Notebook: changing an antibody Fv against a bacterial LIM-domain protein

The target is a LIM zinc-binding domain-containing protein from bacteria, and the sequence shown may be only one domain of it. LIM domains are small folds held together by bound zinc. The binder is an antibody Fv, one heavy and one light variable domain. Residues are numbered sequentially along each chain as shown, not by an antibody numbering scheme.

Target sequence: MADWRLFNQENYLKDQRLKFQSFVIEHESWDHDHCSFCFARISPYDIEVAYCTEDGHHWICPDCYEDFKDQFNWTLIKE

Starting design, heavy then light: VH: DVQLQESGPGLVKPSQSLSLTCSVTGYSIKRGYDWSWIRQFPGNKLEWMGYISYDGNTLFNPSLKSRFSITRDTSKNQFFLKLNSVTTEDTATYYCTRGQFGQGLFLFWGQGTSVTVSS VL: DIQLTQTTSSLSASLGDRVTISCRASQDILGFLNWYQQKPDGTVKLLIYYTSHLQSGVPSRFTASGSGRDYSLAISNLEQEDIATYFCQQNLEPPYTFGGGTKLEIK

Folding the sequences together gives this model.
Amino acid sequence: MADWRLFNQENYLKDQRLKFQSFVIEHESWDHDHCSFCFARISPYDIEVAYCTEDGHHWICPDCYEDFKDQFNWTLIKE
Amino acid sequence: DVQLQESGPGLVKPSQSLSLTCSVTGYSIKRGYDWSWIRQFPGNKLEWMGYISYDGNTLFNPSLKSRFSITRDTSKNQFFLKLNSVTTEDTATYYCTRGQFGQGLFLFWGQGTSVTVSS
Amino acid sequence: DIQLTQTTSSLSASLGDRVTISCRASQDILGFLNWYQQKPDGTVKLLIYYTSHLQSGVPSRFTASGSGRDYSLAISNLEQEDIATYFCQQNLEPPYTFGGGTKLEIK
């Protein structure tokens, strides 16, 4: 493995359906998230537009999406 | 912001069970992360005890064998440790943490709660 | 289990100094080495992940490097707030393990 970001990621991210969306603070108790690959902070004040799994649990920043999209067979969806 | 707060008894007798609660505010324990217990012994040594993931799956340090479990109450946004058959060697400060999913990387820590095991 | 050794248990330095804290793993950990700061009041925070990546909000005077089994944390231009104990931690595989810590004091 040449890229440290890929370690232990296939089990839950391969073949996922992703929404491309702005991170919006819907609750004061949920004001941020982190990229699953590089751990960069996702929020209205950091990386504000990113990809999220359909179930809402995992976020992927634009750079990691572009780097890994072919490898993980992601499908972009509209909700 | 995410905040984690440990609570429970500060003194436990040998052979009894230790139970601690981590109360989480600012983030749902059902969302995308691993929720761990880490303890610090006298002399500063840190030990990762185990986690419960957002989906309810658990992983425990083998050093604790079958003595240790983690459960949660998602309606209260709390997760718990239970450590059975404690000895004085379980005297430590106990921390709860939020970790990056599947990574063993602990971004947010509680303030810690001191537990002494003494007769 | 992967053991991490911080051979220096305490370190004394002056304000403005540069210090280096070492961590050695019992096996190659492929760069999966993180650094934590524990303040005297017990507060713990992540400083650096995956060898050299600086966590958000951490001052740039913290740097780190390493590979294989050997890793180091460097703190430049020491400030009073840097009084703490510094721990390395590996996340290559569970059980996740920590070094014994290096306590930094400023004279």
């Amino acid at each position: 493995m040449a890229d440290w970001r890929l370690f232990n990621q296939e089990n839950y991210l391969k073949d996922q359906r992703l929404k491309f969306q702005s991170f919006v603070i819907e609750h004061e108790s949920w004001d941020h998230d982190h990229c699953s690959f590089c751990f960069a902070r996702i929020s209205p004040y950091d990386i504000e537009v990113a990809y999220c799994t359909e179930d809402g649990h995992h976020w992927i920043c634009p750079d990691c999406y572009e780097d890994f999209k072919d490898q993980f067979n992601w499908t972009l969806i509209k909700e | 912001d995410v905040q984690l707060q440990e609570s429970g008894p500060g003194l436990v007798k040998p052979s009894q069970s230790l139970s601690l609660t981590c109360s989480v505010t600012g983030y749902s324990i059902k969302r995308g992360y691993d929720w761990s217990w880490i303890r610090q012994f006298p002399g500063n040594k840190l030990e990762w005890m185990g986690y419960i993931s957002y989906d309810g799956n658990t992983l425990f340090n083998p050093s604790l064998k079958s003595r240790f479990s983690i459960t949660r109450d998602t309606s209260k946004n709390q997760f718990f440790l239970k450590l059975n058959s404690v000895t004085t060697e379980d005297t430590a400060t106990y921390y709860c943490t939020r970790g990056q999913f599947g990574q063993g990387l602990f971004l947010f820590w509680g303030q810690g709660t001191s537990v002494t095991v003494s007769s | 289990d992967i053991q991490l050794t911080q051979t220096t248990s305490s370190l004394s330095a002056s304000l403005g100094d540069r210090v280096t804290i070492s961590c050695r793993a019992s096996q190659d950990i492929l760069g999966f080495l993180n650094w934590y700061q524990q303040k005297p009041d017990g507060t713990v925070k992540l400083l650096i992940y995956y060898t050299s990546h600086l966590q958000s909000g951490v001052p740039s005077r913290f740097t780190a490097s390493g590979s294989g089994r050997d890793y180091s944390l460097a703190i430049s231009n020491l400030e009073q707030e840097d009084i703490a104990t510094y721990f390395c931690q590996q996340n290559l595989e569970p059980p996740y393990t920590f070094g014994g810590g290096t306590k930094l004091e400023i004279k």

Everything below, structures and outcomes alike, is a structure prediction model's reading of the interface; nothing has been measured at the bench.

In the starting model, the heavy chain covers most of the site. In CDR-H1, Y27 and R31 lie against the target's W30, and Y33 hydrogen-bonds to the target's D33. In CDR-H2, Y54 rests on H57 and H58 and hydrogen-bonds to H58. CDR-H3 reaches the middle: Q100, Q103 and L105 all touch F39, F101 sits against Y12 and H58, and L107 meets H34. The light chain holds the other edge, where Y49, Y50 and H53 contact W4, while F32 and L92 contact F7. This design is the first baseline. Each trial changes one or two residues of the current baseline, and a variant replaces it only if it is predicted to bind better.

Trial 1. The changes are heavy L105K and light F32Y. Field 'binding_change' for L105K + F32Y: a predicted decrease, so the baseline stays. In the baseline, L105 in CDR-H3 lies against the target's F39, and F32 in CDR-L1 lies against F7. The model cannot place either new side chain with confidence. Lysine probably suits F39 poorly, since it puts a charge where an apolar side chain had been. The tyrosine's share of the result cannot be separated out.

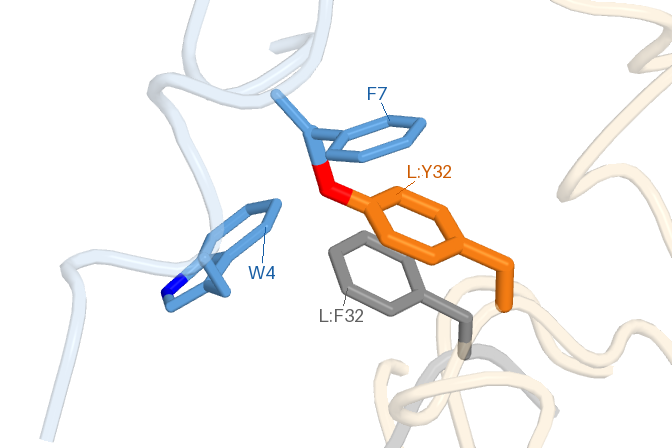
Close-up of light F32Y, with the old side chain in gray, the new one in orange, and the target's W4 and F7 in blue. These views use one predicted model apiece and draw its polar contacts as dashes; only those that persist from model to model count as bonds in the text.

Trial 2. The changes are heavy Q100D and light Y50G. The Q100D + Y50G variant is a drop, predicted to bind the target far worse, and the baseline stays. Q100, in CDR-H3, had hydrogen-bonded to the backbone of the target's C35 and rested on F39; Y50, in CDR-L2, had covered W4. Neither replacement settles into a clear position. Glycine has no side chain to offer W4, which may be part of the loss, but the pair was tested together and the blame cannot be divided.

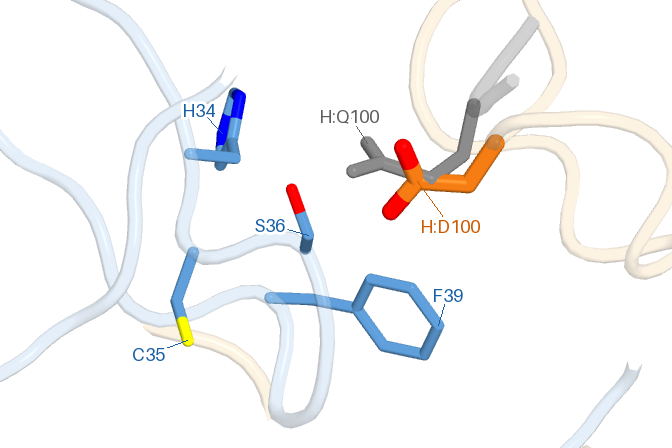
Close-up of heavy Q100D, with the target's C35, S36 and F39 among the residues drawn.

Trial 3. The changes are heavy G32T and light Y50D. From what the model says, G32T + Y50D likely diminishes binding, and the baseline stays. G32, in CDR-H1, has only marginal contact with the target's H57 and H58, while Y50 again starts out against W4. Both new residues are left without a reliable placement. Aspartate is small and charged, so it is probably a weak substitute for an aromatic ring beside W4. What the threonine does is not clear from the contacts.

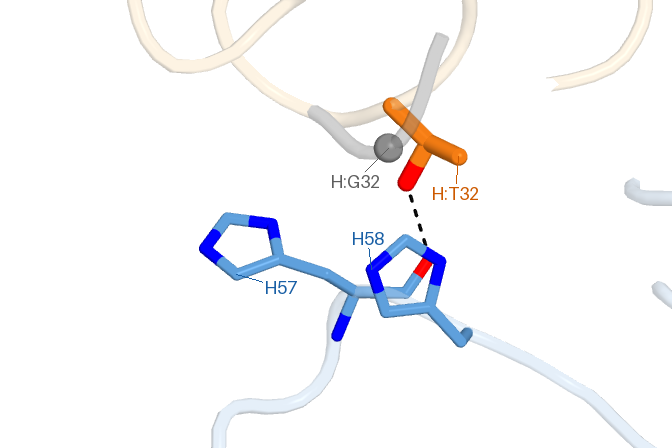
Close-up of heavy G32T, with the target's H57 and H58 drawn.

Trial 4. The changes are heavy F101P and heavy L105K, both in CDR-H3. In this model, F101P + L105K appears to leave the binder worse at binding the target, and the baseline stays. F101 had bridged the target's Y12 and H58, and L105 had rested on F39. The model has no firm position for either replacement. Proline is smaller than phenylalanine and not aromatic, so it likely fills the space between Y12 and H58 less well. Lysine at 105 is again part of a losing pair, though still not tested alone.

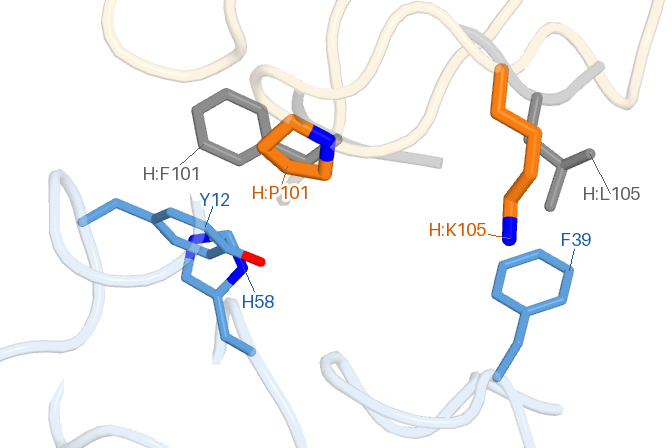
Close-up of heavy F101P and heavy L105K, with the target's Y12, F39 and H58 drawn.

Trial 5. The only change is heavy L107D. The binder with L107D is predicted to outbind the baseline, and it becomes the new baseline. L107, near the end of CDR-H3, had lain against the target's H34; D107 lies against F39 instead. Elsewhere, Q100 gains a hydrogen bond to the backbone of S36 and F108 comes to rest on H32, while Y33 gives up its packing on D33 and its hydrogen bond to the backbone of H34. With contacts both won and lost, the tally does not explain the gain. One possibility is that a negative charge suits a surface rich in histidine.

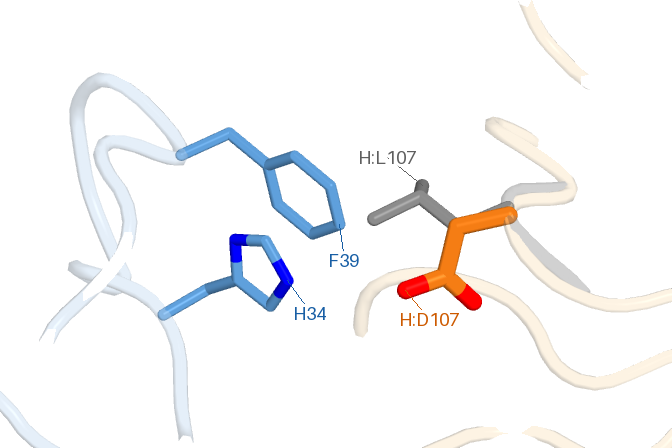
Close-up of heavy L107D, with the target's H34 and F39 drawn.

Trial 6. The changes are heavy K30T and heavy Q103W. Field 'binding_change' for K30T + Q103W: a predicted increase, and both are carried forward. Position 30, in CDR-H1, has slight contact with the target's H57 before and after. Position 103, in CDR-H3, changes far more: Q103 had hydrogen-bonded to the backbone of F7, whereas W103 spreads over W4, F37, C38 and F39. Q100 also trades its hydrogen bond to the backbone of S36 for one to the backbone of C35. The large aromatic side chain probably suits this aromatic patch, although the pair was not split.

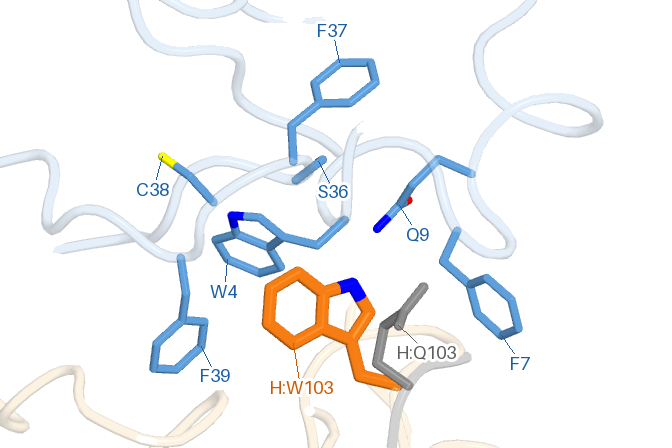
Close-up of heavy Q103W, with the target's W4, F37, C38 and F39 among the residues drawn.

Trial 7. The changes are heavy Q100L and light F32Y. The Q100L + F32Y variant is a keeper, predicted to bind the target better, and it becomes the baseline. L100 gives up the hydrogen bond to the backbone of the target's C35 but touches both H34 and F39. Y32 leaves F7 for W4, where it also hydrogen-bonds to the backbone. W103 now reaches F7 and S36 too, with a hydrogen bond to the backbone of S36. F108 loses H32, and light L92 loses F7. Apolar leucine likely suits F39 better than a polar amide does, but the two changes share the credit.

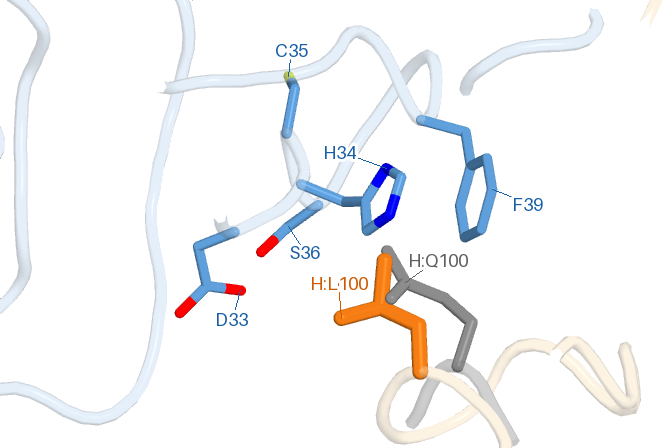
Close-up of heavy Q100L, with the target's H34, C35, S36 and F39 among the residues drawn.

Trial 8. The changes are heavy G26S and light Y32W. From what the model says, G26S + Y32W likely diminishes binding, so the baseline stays. The backbone of G26, in CDR-H1, had hydrogen-bonded to the target's S29; S26 only rests against that residue. W32 touches both W4 and F7 but no longer hydrogen-bonds to the backbone of W4. Elsewhere, T30 gains a backbone hydrogen bond to H57 and F108 regains H32. The two lost hydrogen bonds may outweigh the added contact, though the pair leaves open which one matters.

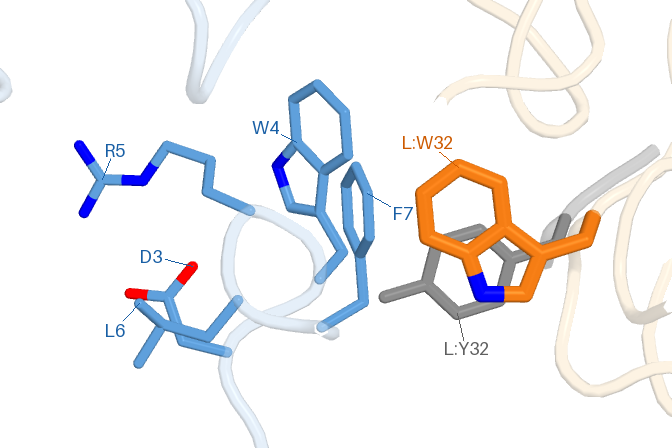
Close-up of light Y32W, with the target's W4 and F7 among the residues drawn.

Trial 9. The changes are heavy Y33L and heavy Y54W. In this model, Y33L + Y54W appears to leave the binder far worse at binding the target, and the baseline stays. Y33, in CDR-H1, had hydrogen-bonded to the target's D33. Y54, in CDR-H2, had covered H57 and H58 and hydrogen-bonded to H58. The model is unsure where either new side chain goes. Leucine's side chain cannot hydrogen-bond at all, which probably costs the link to D33; how much the tryptophan adds to the loss is unknown.

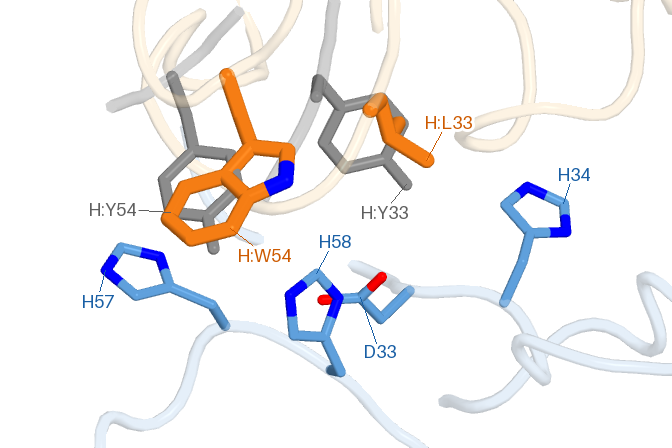
Close-up of heavy Y54W and heavy Y33L, with the target's D33, H34, H57 and H58 drawn.

Trial 10. The changes are heavy R31I and heavy G99S. The binder with R31I + G99S is predicted to outbind the baseline and replaces it. R31, in CDR-H1, had formed a salt bridge with the target's E26 and rested on W30. I31 gives up the salt bridge, keeps W30 and adds H57. Position 99, in CDR-H3, has no lasting target contact either way. Nearby, the backbone of D1 gains hydrogen bonds to S29 and D31, and Y27 comes to lie on D33, while G26 loses its backbone hydrogen bond to S29. An apolar side chain probably suits W30, but the serine was not tested apart.

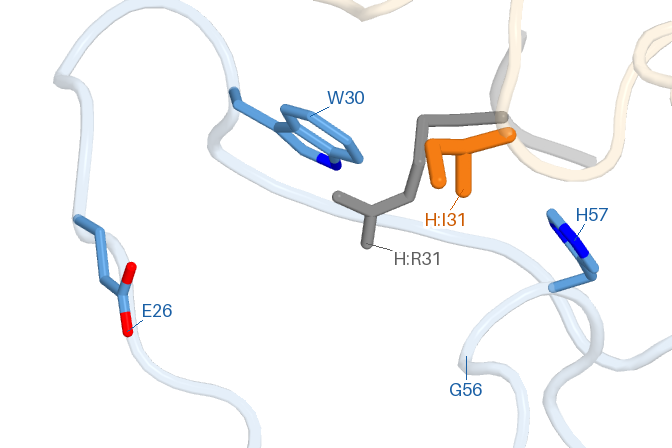
Close-up of heavy R31I, with the target's E26, W30 and H57 among the residues drawn.

Trial 11. The changes are heavy T30K and heavy L100P. Field 'binding_change' for T30K + L100P: a large predicted decrease, so the baseline stays. K30 gains a backbone hydrogen bond to the target's H57, where T30 had only grazed that residue. P100 still rests on F39 but loses H34. Proline is smaller than leucine, which may explain the lost contact. That seems a modest change for so large a drop, and the contacts do not account for the rest.

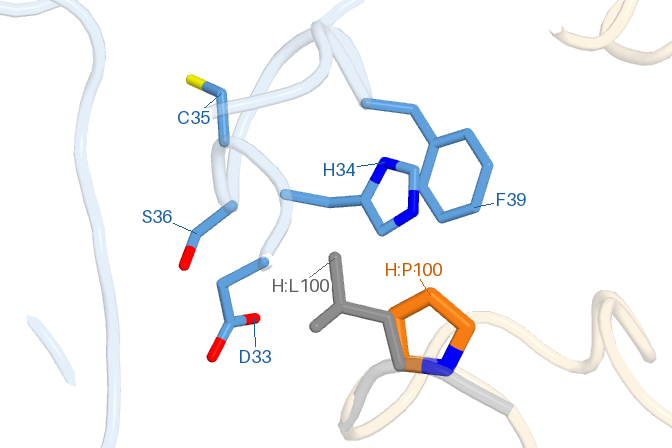
Close-up of heavy L100P, with the target's H34 and F39 among the residues drawn.

Trial 12. The changes are heavy Y27N and light S56R. The Y27N + S56R variant is no gain and no loss, predicted to bind about as well as the baseline, and it is not carried forward. Y27 had rested on the target's W30 and D33 and hydrogen-bonded to D33; N27 keeps only a faint touch on W30. In CDR-L2, R56 lies against the target's R41, like charge beside like charge. Elsewhere, Y33 comes to rest on D33, and R98 hydrogen-bonds to H32. These gains may offset the losses at 27.

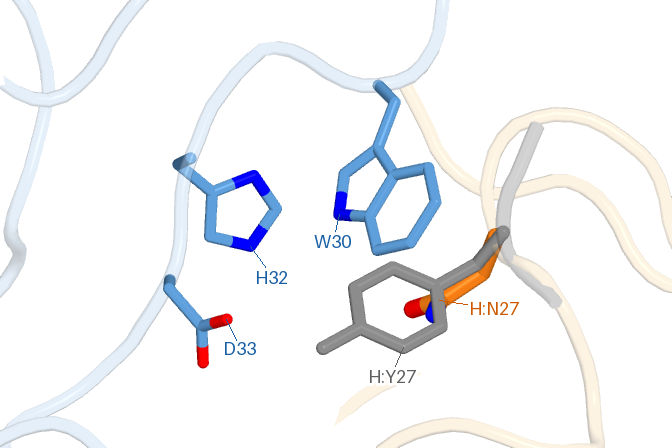
Close-up of heavy Y27N, with the target's W30, H32 and D33 drawn.

Trial 13. The changes are heavy G32L and heavy L100N. From what the model says, G32L + L100N likely diminishes binding, and by a wide margin; the baseline stays. The backbone of G32 now hydrogen-bonds to the target's H57, and L100 touches H34 and F39. Neither replacement has a dependable position. Asparagine is polar and probably a poorer partner for F39 than leucine, while the bulk added at 32 may disturb a tight spot. The pair does not show which matters more.

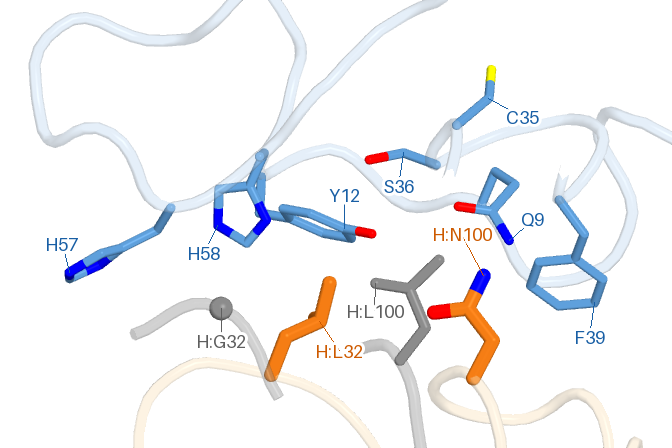
Close-up of heavy L100N and heavy G32L, with the target's F39, H57 and H58 among the residues drawn.

Trial 14. The changes are heavy I31L and heavy Y54R. In this model, I31L + Y54R appears to leave the binder far worse at binding the target, and the baseline stays. Oddly, both positions keep their listed contacts: L31 on the target's W30 and H57, and R54 on H57 and H58 with a hydrogen bond to H58. The losses lie elsewhere. S28 leaves W30, G32 loses its backbone hydrogen bond to H57, and L100 leaves H34, while F101 gains a backbone hydrogen bond to Y12. The contacts at the changed positions do not explain the drop.

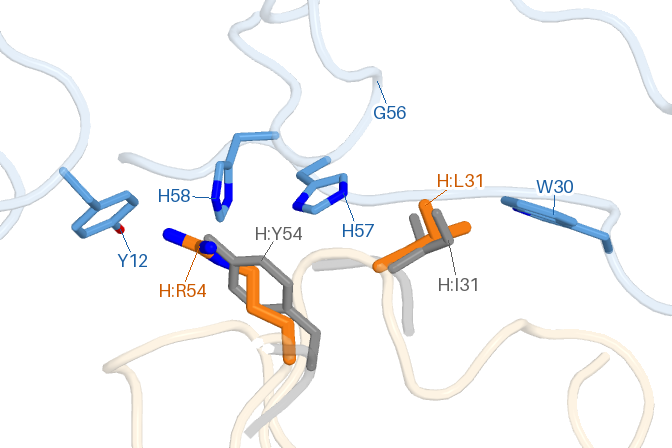
Close-up of heavy Y54R and heavy I31L, with the target's W30, H57 and H58 among the residues drawn.

Trial 15. The only change is heavy L105S. The binder with L105S is predicted to underperform the baseline, which stays. L105 rests on the target's F39; S105 has no lasting contact with the target. Serine is small and polar, so it likely cannot replace the apolar contact. With nothing else changed, this drop belongs to position 105.

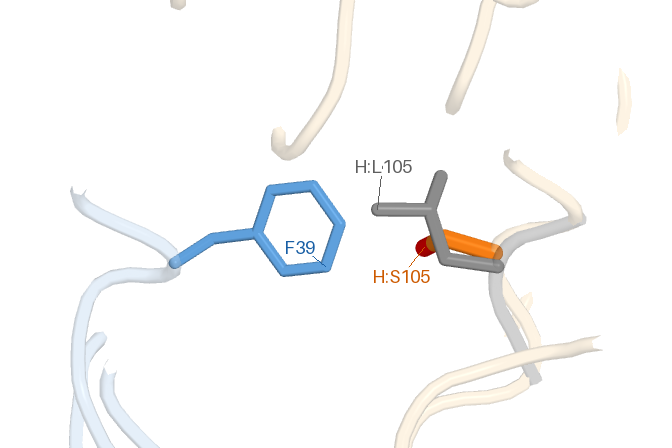
Close-up of heavy L105S, with the target's F39 drawn.

Trial 16. The changes are heavy G32Q and light Y49V. Field 'binding_change' for G32Q + Y49V: a large predicted decrease, and the baseline stays. G32 had supplied its backbone hydrogen bond to the target's H57, and light Y49, a framework residue, had rested on F39. The model settles on no clear position for either new side chain. Valine is smaller and lacks an aromatic ring, so it probably covers F39 less well; glutamine, like the other replacements at 32, adds bulk. Their shares remain unknown.

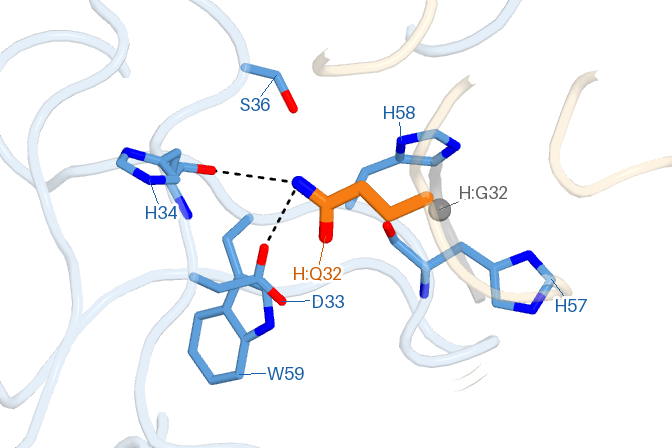
Close-up of heavy G32Q, with the target's H57 and H58 among the residues drawn.

Trial 17. The only change is light Y50M. The Y50M variant is no gain and no loss, predicted to bind about as well as the baseline, and it is not carried forward. M50 still lies against the target's W4, as Y50 does, though heavy W103 loses its own contact with W4. Methionine is apolar and fairly large, which probably lets it stand in for tyrosine here.

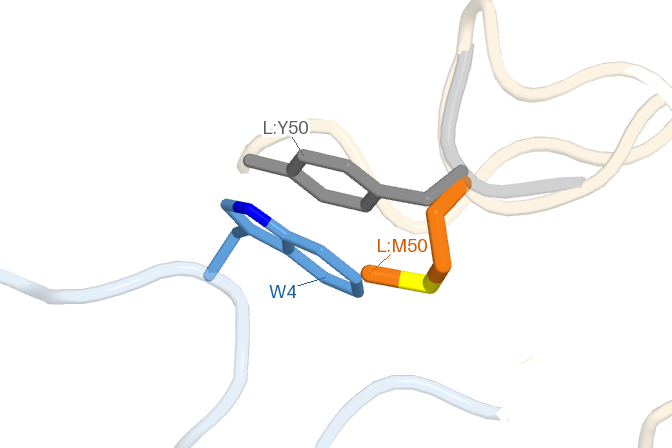
Close-up of light Y50M, with the target's W4 drawn.

The overall best is the baseline set in trial 10, predicted to bind far better than the starting design. It carries heavy K30T, R31I, G99S, Q100L, Q103W and L107D, and light F32Y.

Final design, heavy then light: VH: DVQLQESGPGLVKPSQSLSLTCSVTGYSITIGYDWSWIRQFPGNKLEWMGYISYDGNTLFNPSLKSRFSITRDTSKNQFFLKLNSVTTEDTATYYCTRSLFGWGLFDFWGQGTSVTVSS VL: DIQLTQTTSSLSASLGDRVTISCRASQDILGYLNWYQQKPDGTVKLLIYYTSHLQSGVPSRFTASGSGRDYSLAISNLEQEDIATYFCQQNLEPPYTFGGGTKLEIK

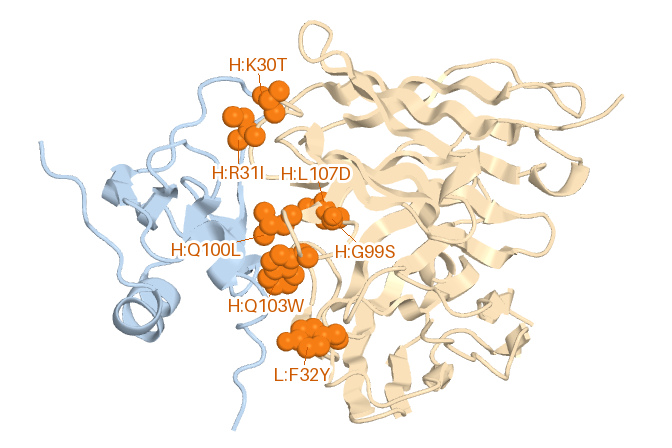
The whole final complex, target in pale blue and binder in pale orange, with the side chains that differ from the start as orange spheres.

What this target wants from a binder, as far as the predictions go, is an apolar and aromatic CDR-H3 over F39, framed by tyrosines that hydrogen-bond at the edges. Heavy 105 should stay leucine: serine alone lowers the prediction, and lysine appears only in losing pairs. Heavy 103 favors tryptophan, which reaches from W4 to F39, and heavy 100 favors leucine, though both arrived with partners. Aspartate, proline and asparagine at 100 all sit in pairs that fall far behind. Heavy F101 is best kept for Y12 and H58. A charge near F39 is not always harmful, since aspartate at 107 helps by itself.

In CDR-H1 and CDR-H2, the predictions favor keeping Y33 for D33 and Y54 for H57 and H58, and placing isoleucine at 31 against W30. Heavy 32 is best left as glycine, as threonine, leucine and glutamine all appear in losing pairs. Heavy 27 looks more forgiving. On the light chain, position 50 needs a sizeable apolar or aromatic side chain for W4: tyrosine and methionine score alike, while glycine and aspartate sit in losing pairs. Tyrosine at light 32 and at light 49 is the favored choice. Most of these lessons rest on paired changes, so only those for heavy 105, heavy 107 and methionine at light 50 come from a change made alone.